Nanobody variants against a cyanobacterial Tox-PL-2 domain-containing protein

The surface this nanobody covers is a patch of loops on a Tox-PL-2 domain-containing protein from Cyanophyceae. Leucine, phenylalanine and proline side chains lie there among polar residues and backbone groups available for hydrogen bonding. All structures and binding effects described here are computed from modelled complexes, not measured.

Target sequence: MSNNSQFPDEQIYQQIAQIIQKYKLLECAECAAAIKNWLKANQINGIHLKIKLVGRGLFIVSKRWDNGQTSITQNGTHYGIEARGKVFDNLSTFGLTREEWIVDFDCPSGKFIIEEIEKF

Starting nanobody: QWQLVESGGGLVQAGGSLRLSCTASGFTISRANDGWYRQTAGNEREWVAFIGSDGNQSYADSVKGRFTISRDNAKNTVYLQMNSLKPEDTAVYYCAALAERDGRMIPYWGQGTPVTVSS

The two are predicted to dock like this:
């Protein structure tokens, strides 16, 4: 019997929020890794997501951070962890559906590549 | 006021050359990542060229060998040298930069400079 059947979604979301609070703006990879490690340790399935710019872009902004006025990346990539129908990253303690998560970002071209790095 | 200002656009015949300039005020271009983008009448903006704060350069396949990005730190200016121009290069060209301000990475956009390449 999987341990993820024993956790209500709200308990998982609360724990993820506590993890997120430990990370800063340019620590999205570290934040995603911490969320993923906690989920794996509790046998909760998820997807490690990467969003990146097409070509050699300059910046990504998010409405969740500084009202979109600050770049959330220096290398044109950002990461999130999807679990229990929500994607989580270091930009907010609450999760978003995948569609909401992608639409929250903007960049010079208006286009992104979305990759599923790992299903766990 | 922190801004980027493009200049150098205009009308040119196919096969000709133009040099676009992008001058920064309020921040130091040598510490920024900089890029050129272009937008045609279809409202799609496409990446053209990049120069990093480390000097690393890259180009879209459509302009490789014809366009060169460079930076003059003394003038706080990034250039796009456009050679062997084609009618399909017709667009509004935008300069963009990502620079640090008060511990934050701030995106900057120019207002654009139109380039028309006639046959």

Numbering is sequential along each chain and follows no antibody scheme. Each step makes a substitution in the template, the best nanobody so far, and is compared with it.

Step 1 changes P to L at position 107 in CDR3, where the proline rests against target F59 and T70. The variant ranks far lower and is set aside. It has no reliable placement on the target, perhaps because leucine is too bulky or because the loop needs proline's constrained backbone.

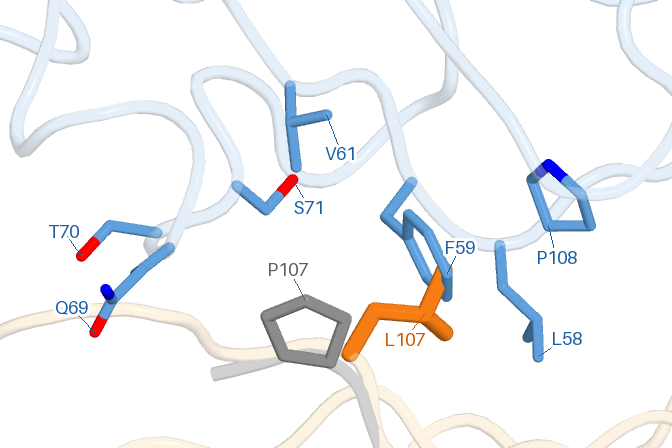
P to L at position 107, laid onto the template's pose, with the old side chain gray, the new one orange and target residues including F59 and T70 blue. Only one of the repeated predictions is pictured each time, with dashes for its possible hydrogen bonds; only those that persist from model to model count as bonds in the text.

Step 2 puts a smaller side chain at the same contact with target F59 and T70, with P to V at position 107. Predicted affinity decreases sharply, and proline stays. The binding geometry is again uncertain. Valine is close to proline in size, so the ring's shape or rigidity seems a better explanation than bulk alone.

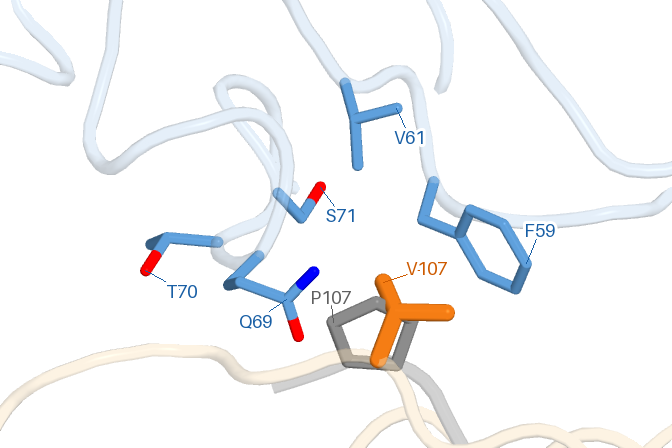
P to V at position 107, with target F59, V61, Q69, T70 and S71.

In step 3 the substitution is R to Q at position 104, a CDR3 residue that forms a salt bridge with target D66. It is predicted to be harmless but brings no gain, so the template keeps arginine. Glutamine only grazes target T70, which suggests that the salt bridge adds little net benefit here.

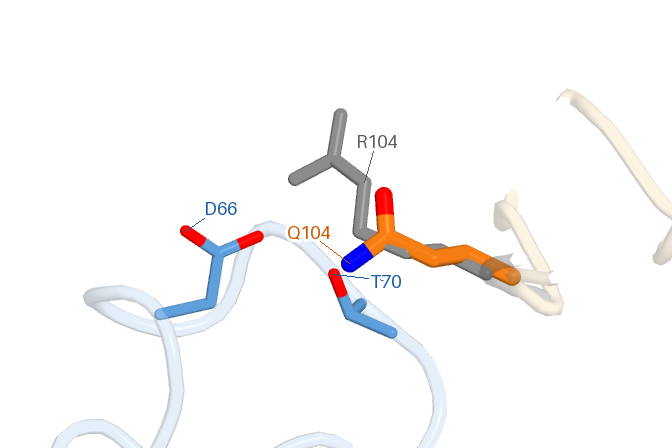
R to Q at position 104, near target D66 and T70.

Step 4 changes M to L at position 105 in CDR3, where the methionine's backbone hydrogen bonds to the backbone of target S71. The modelled interaction gets stronger, and L105 enters the template. Leucine keeps that bond and also lies against target Q74. Its branched, less flexible side chain may settle more readily on this loop.

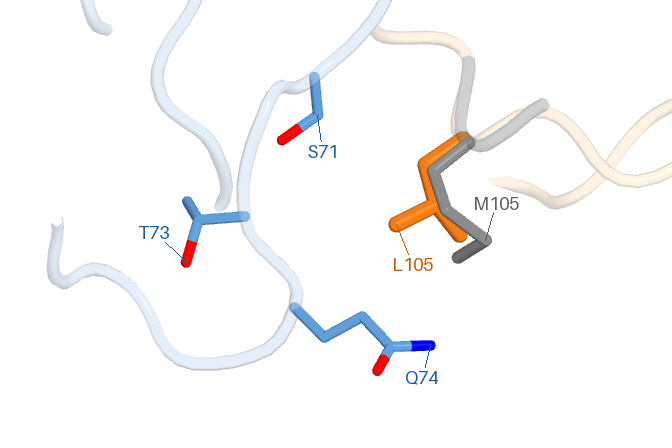
M to L at position 105, beside target S71, T73 and Q74.

Step 5 moves to CDR1 with D to T at position 34, where the aspartate makes only light contact with target L58. This variant comes out ahead in the prediction and becomes the template. Threonine touches that leucine just as lightly, and binder Y37 loses its hydrogen bond to the target L58 backbone, so the contacts do not explain the gain. Removing a charge from beside a nonpolar side chain is one possible reason.

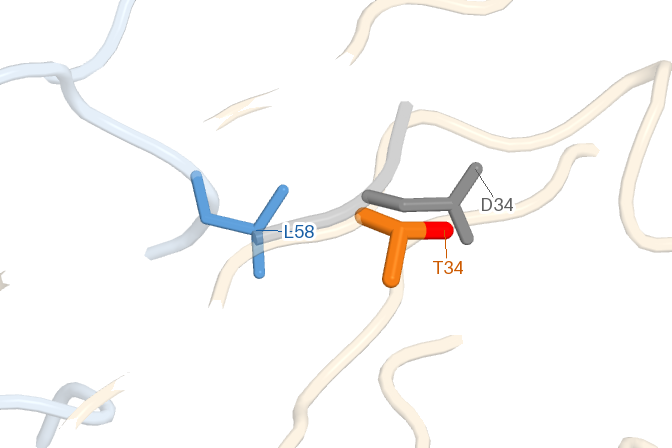
D to T at position 34, with target L58.

Step 6 is L to S at position 105, replacing the leucine that meets target Q74 and shares a backbone hydrogen bond with target S71. The ranking is about the same, and leucine is retained. Serine only brushes those residues, while the nanobody's framework contacts shift. Binder Y37 gains a hydrogen bond to the target R56 backbone, and binder R45 gains a salt bridge with target D106 and a hydrogen bond to the target C107 backbone. Packing is lost between binder R45 and target S109, and between binder W47 and target G55. These gains and losses may roughly cancel.

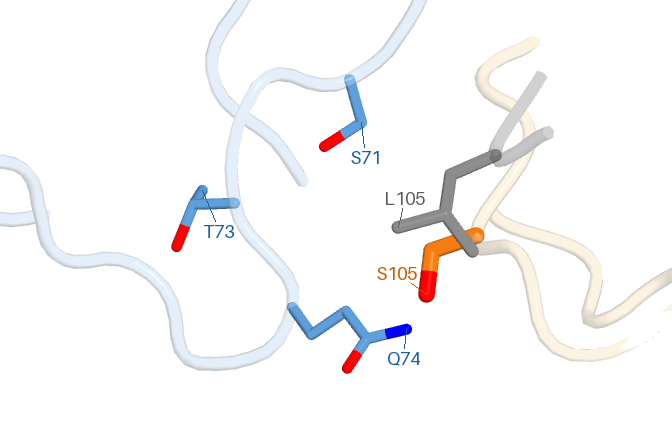
L to S at position 105, beside target S71, T73 and Q74.

In step 7, L to N at position 98 alters a CDR3 residue that sits against target L58 and F59. Predicted affinity decreases, and the substitution is dropped. Asparagine still contacts both and adds a hydrogen bond to the target L58 backbone. That bond probably fails to repay the cost of taking an amide out of water and placing it among hydrophobic side chains.

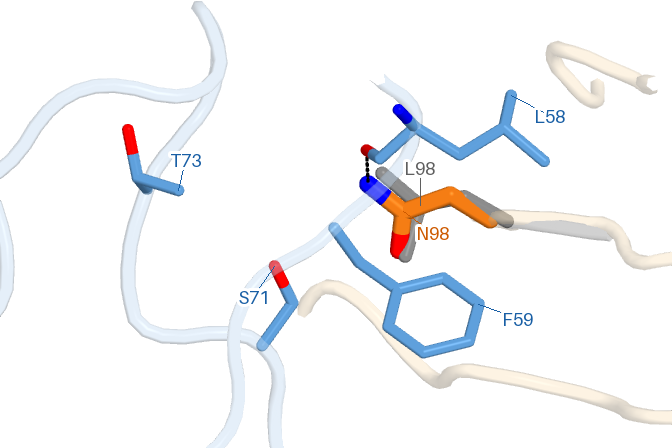
L to N at position 98, with target L58, F59, S71 and T73.

Step 8 changes I to L at position 106, where the CDR3 isoleucine skims target Q69 and T70. The modelled interaction is essentially unchanged, so isoleucine stays. Leucine makes a glancing contact with target Q69. With so little packing at stake, similar nonpolar side chains appear interchangeable.

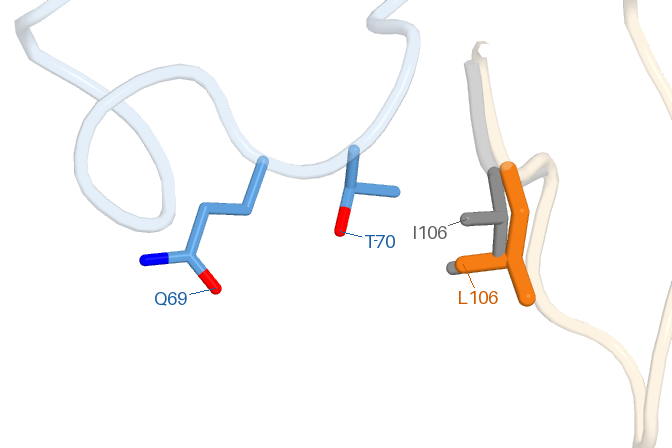
I to L at position 106, near target Q69 and T70.

Step 9 is R to H at position 104, whose arginine now lies against target T70 as well as pairing with target D66. The variant comes out about level in the prediction and is not carried forward. Histidine makes no lasting contact with the target, a further sign that the salt bridge is dispensable in this template.

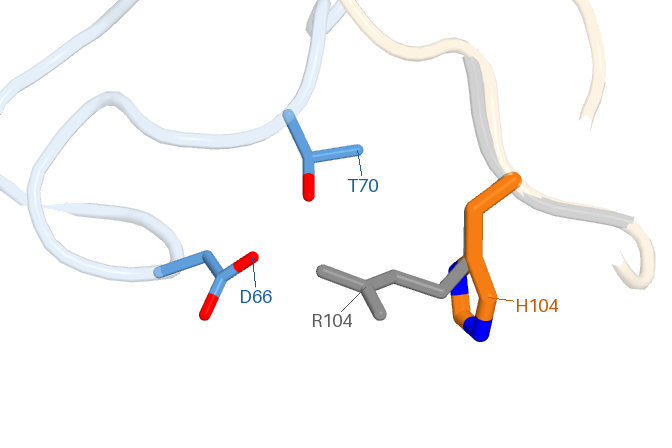
R to H at position 104, with target D66 and T70.

Step 10 changes F to W at position 50 in CDR2, where the phenyl ring presses against target R56 and L58. The substitution is predicted to be harmful, and phenylalanine remains. Tryptophan touches the same residues, so the contacts offer no clear cause. Its larger ring may fit the space less comfortably.

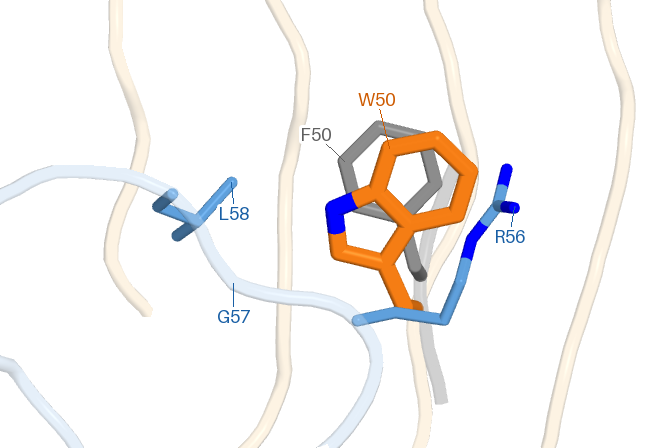
F to W at position 50, beside target R56, G57 and L58.

In step 11 the substitution is P to Y at position 107. In the current template this proline nestles among target F59, V61, Q69 and T70. The variant falls far behind in the prediction and is discarded. No dependable complex emerges, plausibly because tyrosine both frees the backbone and brings a large ring to a site that suits a compact one.

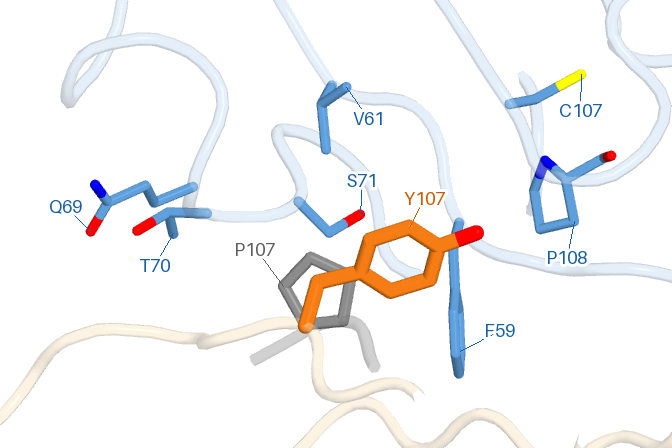
P to Y at position 107, among target residues including F59, V61, Q69 and T70.

Step 12 repeats P to L at position 107, this time with binder T34 and L105 present and the proline touching target F59, V61, Q69 and T70. The modelled interaction gets much weaker, leaving the template as it is. The nanobody again lacks a well-defined position, so the substitutions gained elsewhere do not seem to ease its dependence on proline.

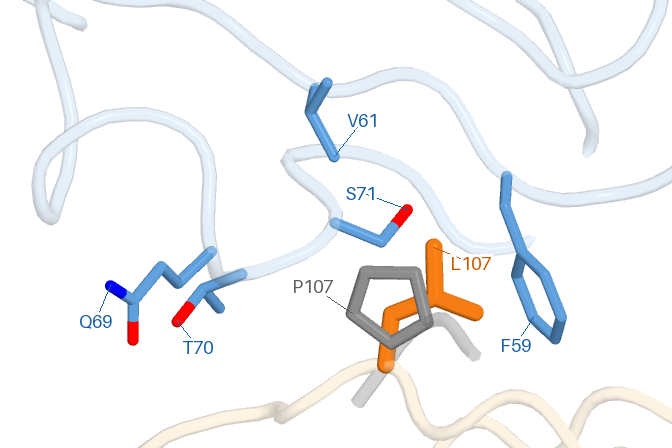
P to L at position 107, with target F59, V61, Q69, T70 and S71.

Step 13 changes A to P at position 99, a CDR3 residue with no consistent target contact. Predicted affinity increases, and P99 joins the template. Proline makes no consistent contact either, but the interface adjusts elsewhere. Binder N33 now hydrogen bonds to the target Q74 backbone, binder Y37 recovers its bond to the target L58 backbone, and binder E44 meets target S109. Binder Y37 and R45 no longer lie against that serine, and binder A96 loses its packing with target P108. The likely effect is indirect, with proline restricting CDR3 to a shape that seats the nanobody more favorably.

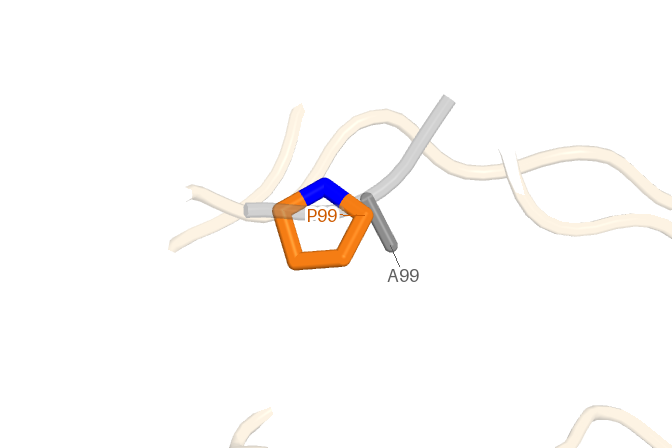
A to P at position 99, with no target residue close enough to be drawn.

Step 14 is P to W at position 107, where the proline in the new template rests on target F59. This variant ranks far lower and is not kept. Its contacts cannot be assigned with confidence. As with the other replacements here, loss of the proline ring is the likely cause, and tryptophan's size may add to the problem.

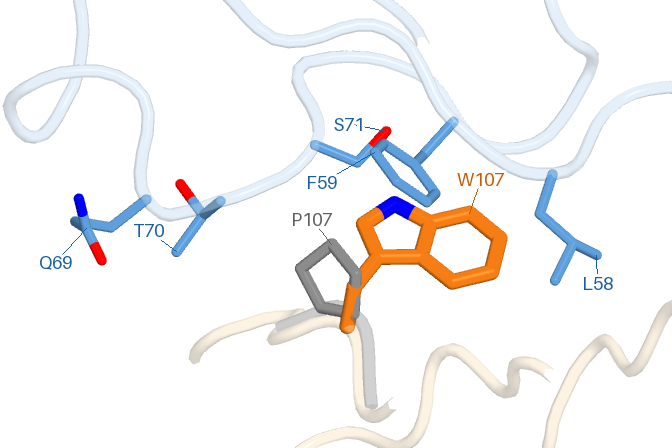
P to W at position 107, laid onto the template's pose, with target L58, F59, Q69, T70 and S71.

Step 15 changes I to E at position 106, where the isoleucine lightly touches target Q69 and T70. The substitution is predicted to be very harmful, and isoleucine is kept. No trustworthy bound arrangement is found, and the slight original contacts do not explain so large a loss. Since leucine is tolerated in step 8, a nonpolar side chain may support the loop's own fold, or a negative charge may be unwelcome here.

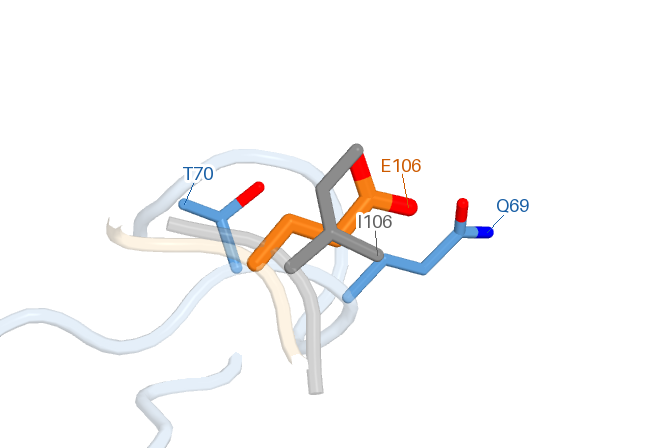
I to E at position 106, near target Q69 and T70.

In step 16, R to N at position 104 replaces the arginine that pairs with target D66 and leans on target T70. Predicted affinity decreases steeply, and the template keeps arginine. The variant cannot be placed reliably on the target. Loss of the salt bridge is not a sufficient explanation, because glutamine and histidine give it up without a penalty in earlier templates. Asparagine may favor a different loop conformation, or the loop containing P99 may be less forgiving, and these variants cannot separate the two.

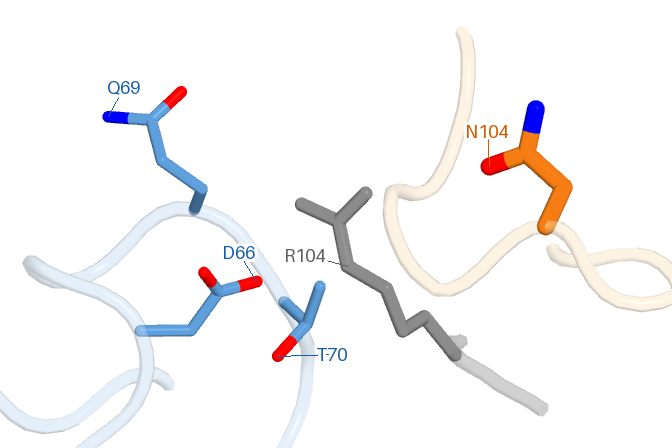
R to N at position 104, laid onto the template's pose, with target D66, Q69 and T70.

The highest-ranked design combines D to T at position 34, A to P at position 99 and M to L at position 105. It ranks far higher than the starting nanobody, and its interface is predicted with confidence.

Final nanobody: QWQLVESGGGLVQAGGSLRLSCTASGFTISRANTGWYRQTAGNEREWVAFIGSDGNQSYADSVKGRFTISRDNAKNTVYLQMNSLKPEDTAVYYCAALPERDGRLIPYWGQGTPVTVSS

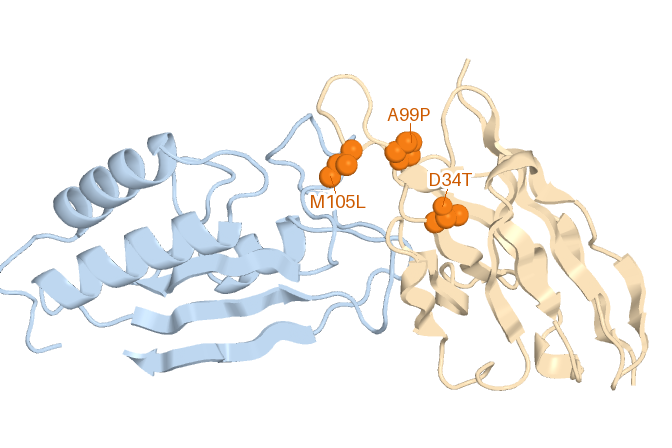
The whole final complex, with the target pale blue, the binder pale orange and the side chains that differ from the start as orange spheres.

The predictions favor a binder that covers target L58, F59 and P108 with nonpolar and aromatic side chains. Binder F50, L98 and P107 do this together with framework Y37 and W109. Around them, binder N33, Y37, W47 and the L105 backbone hydrogen bond to the target backbone at Q74, L58, R56 and S71, respectively. Binder N33, Y37, W47 and W109 are never substituted, so their roles rest on modelled contacts alone.

The clearest predicted preference in the binder is for proline at position 107, where leucine, valine, tyrosine and tryptophan all rank far lower. Position 98 favors hydrophobic leucine over asparagine, and position 50 favors phenylalanine over the larger tryptophan. Leucine at 105, which reaches target L26 and Q74 in the final design, outranks methionine, although serine does about as well. Uncharged threonine at 34 and rigid proline at 99 are favored despite little or no direct contact. Position 106 accepts isoleucine or leucine but disfavors glutamate. At 104, arginine is the safest choice in the predictions, glutamine and histidine are tolerated in templates without P99, and asparagine is best avoided.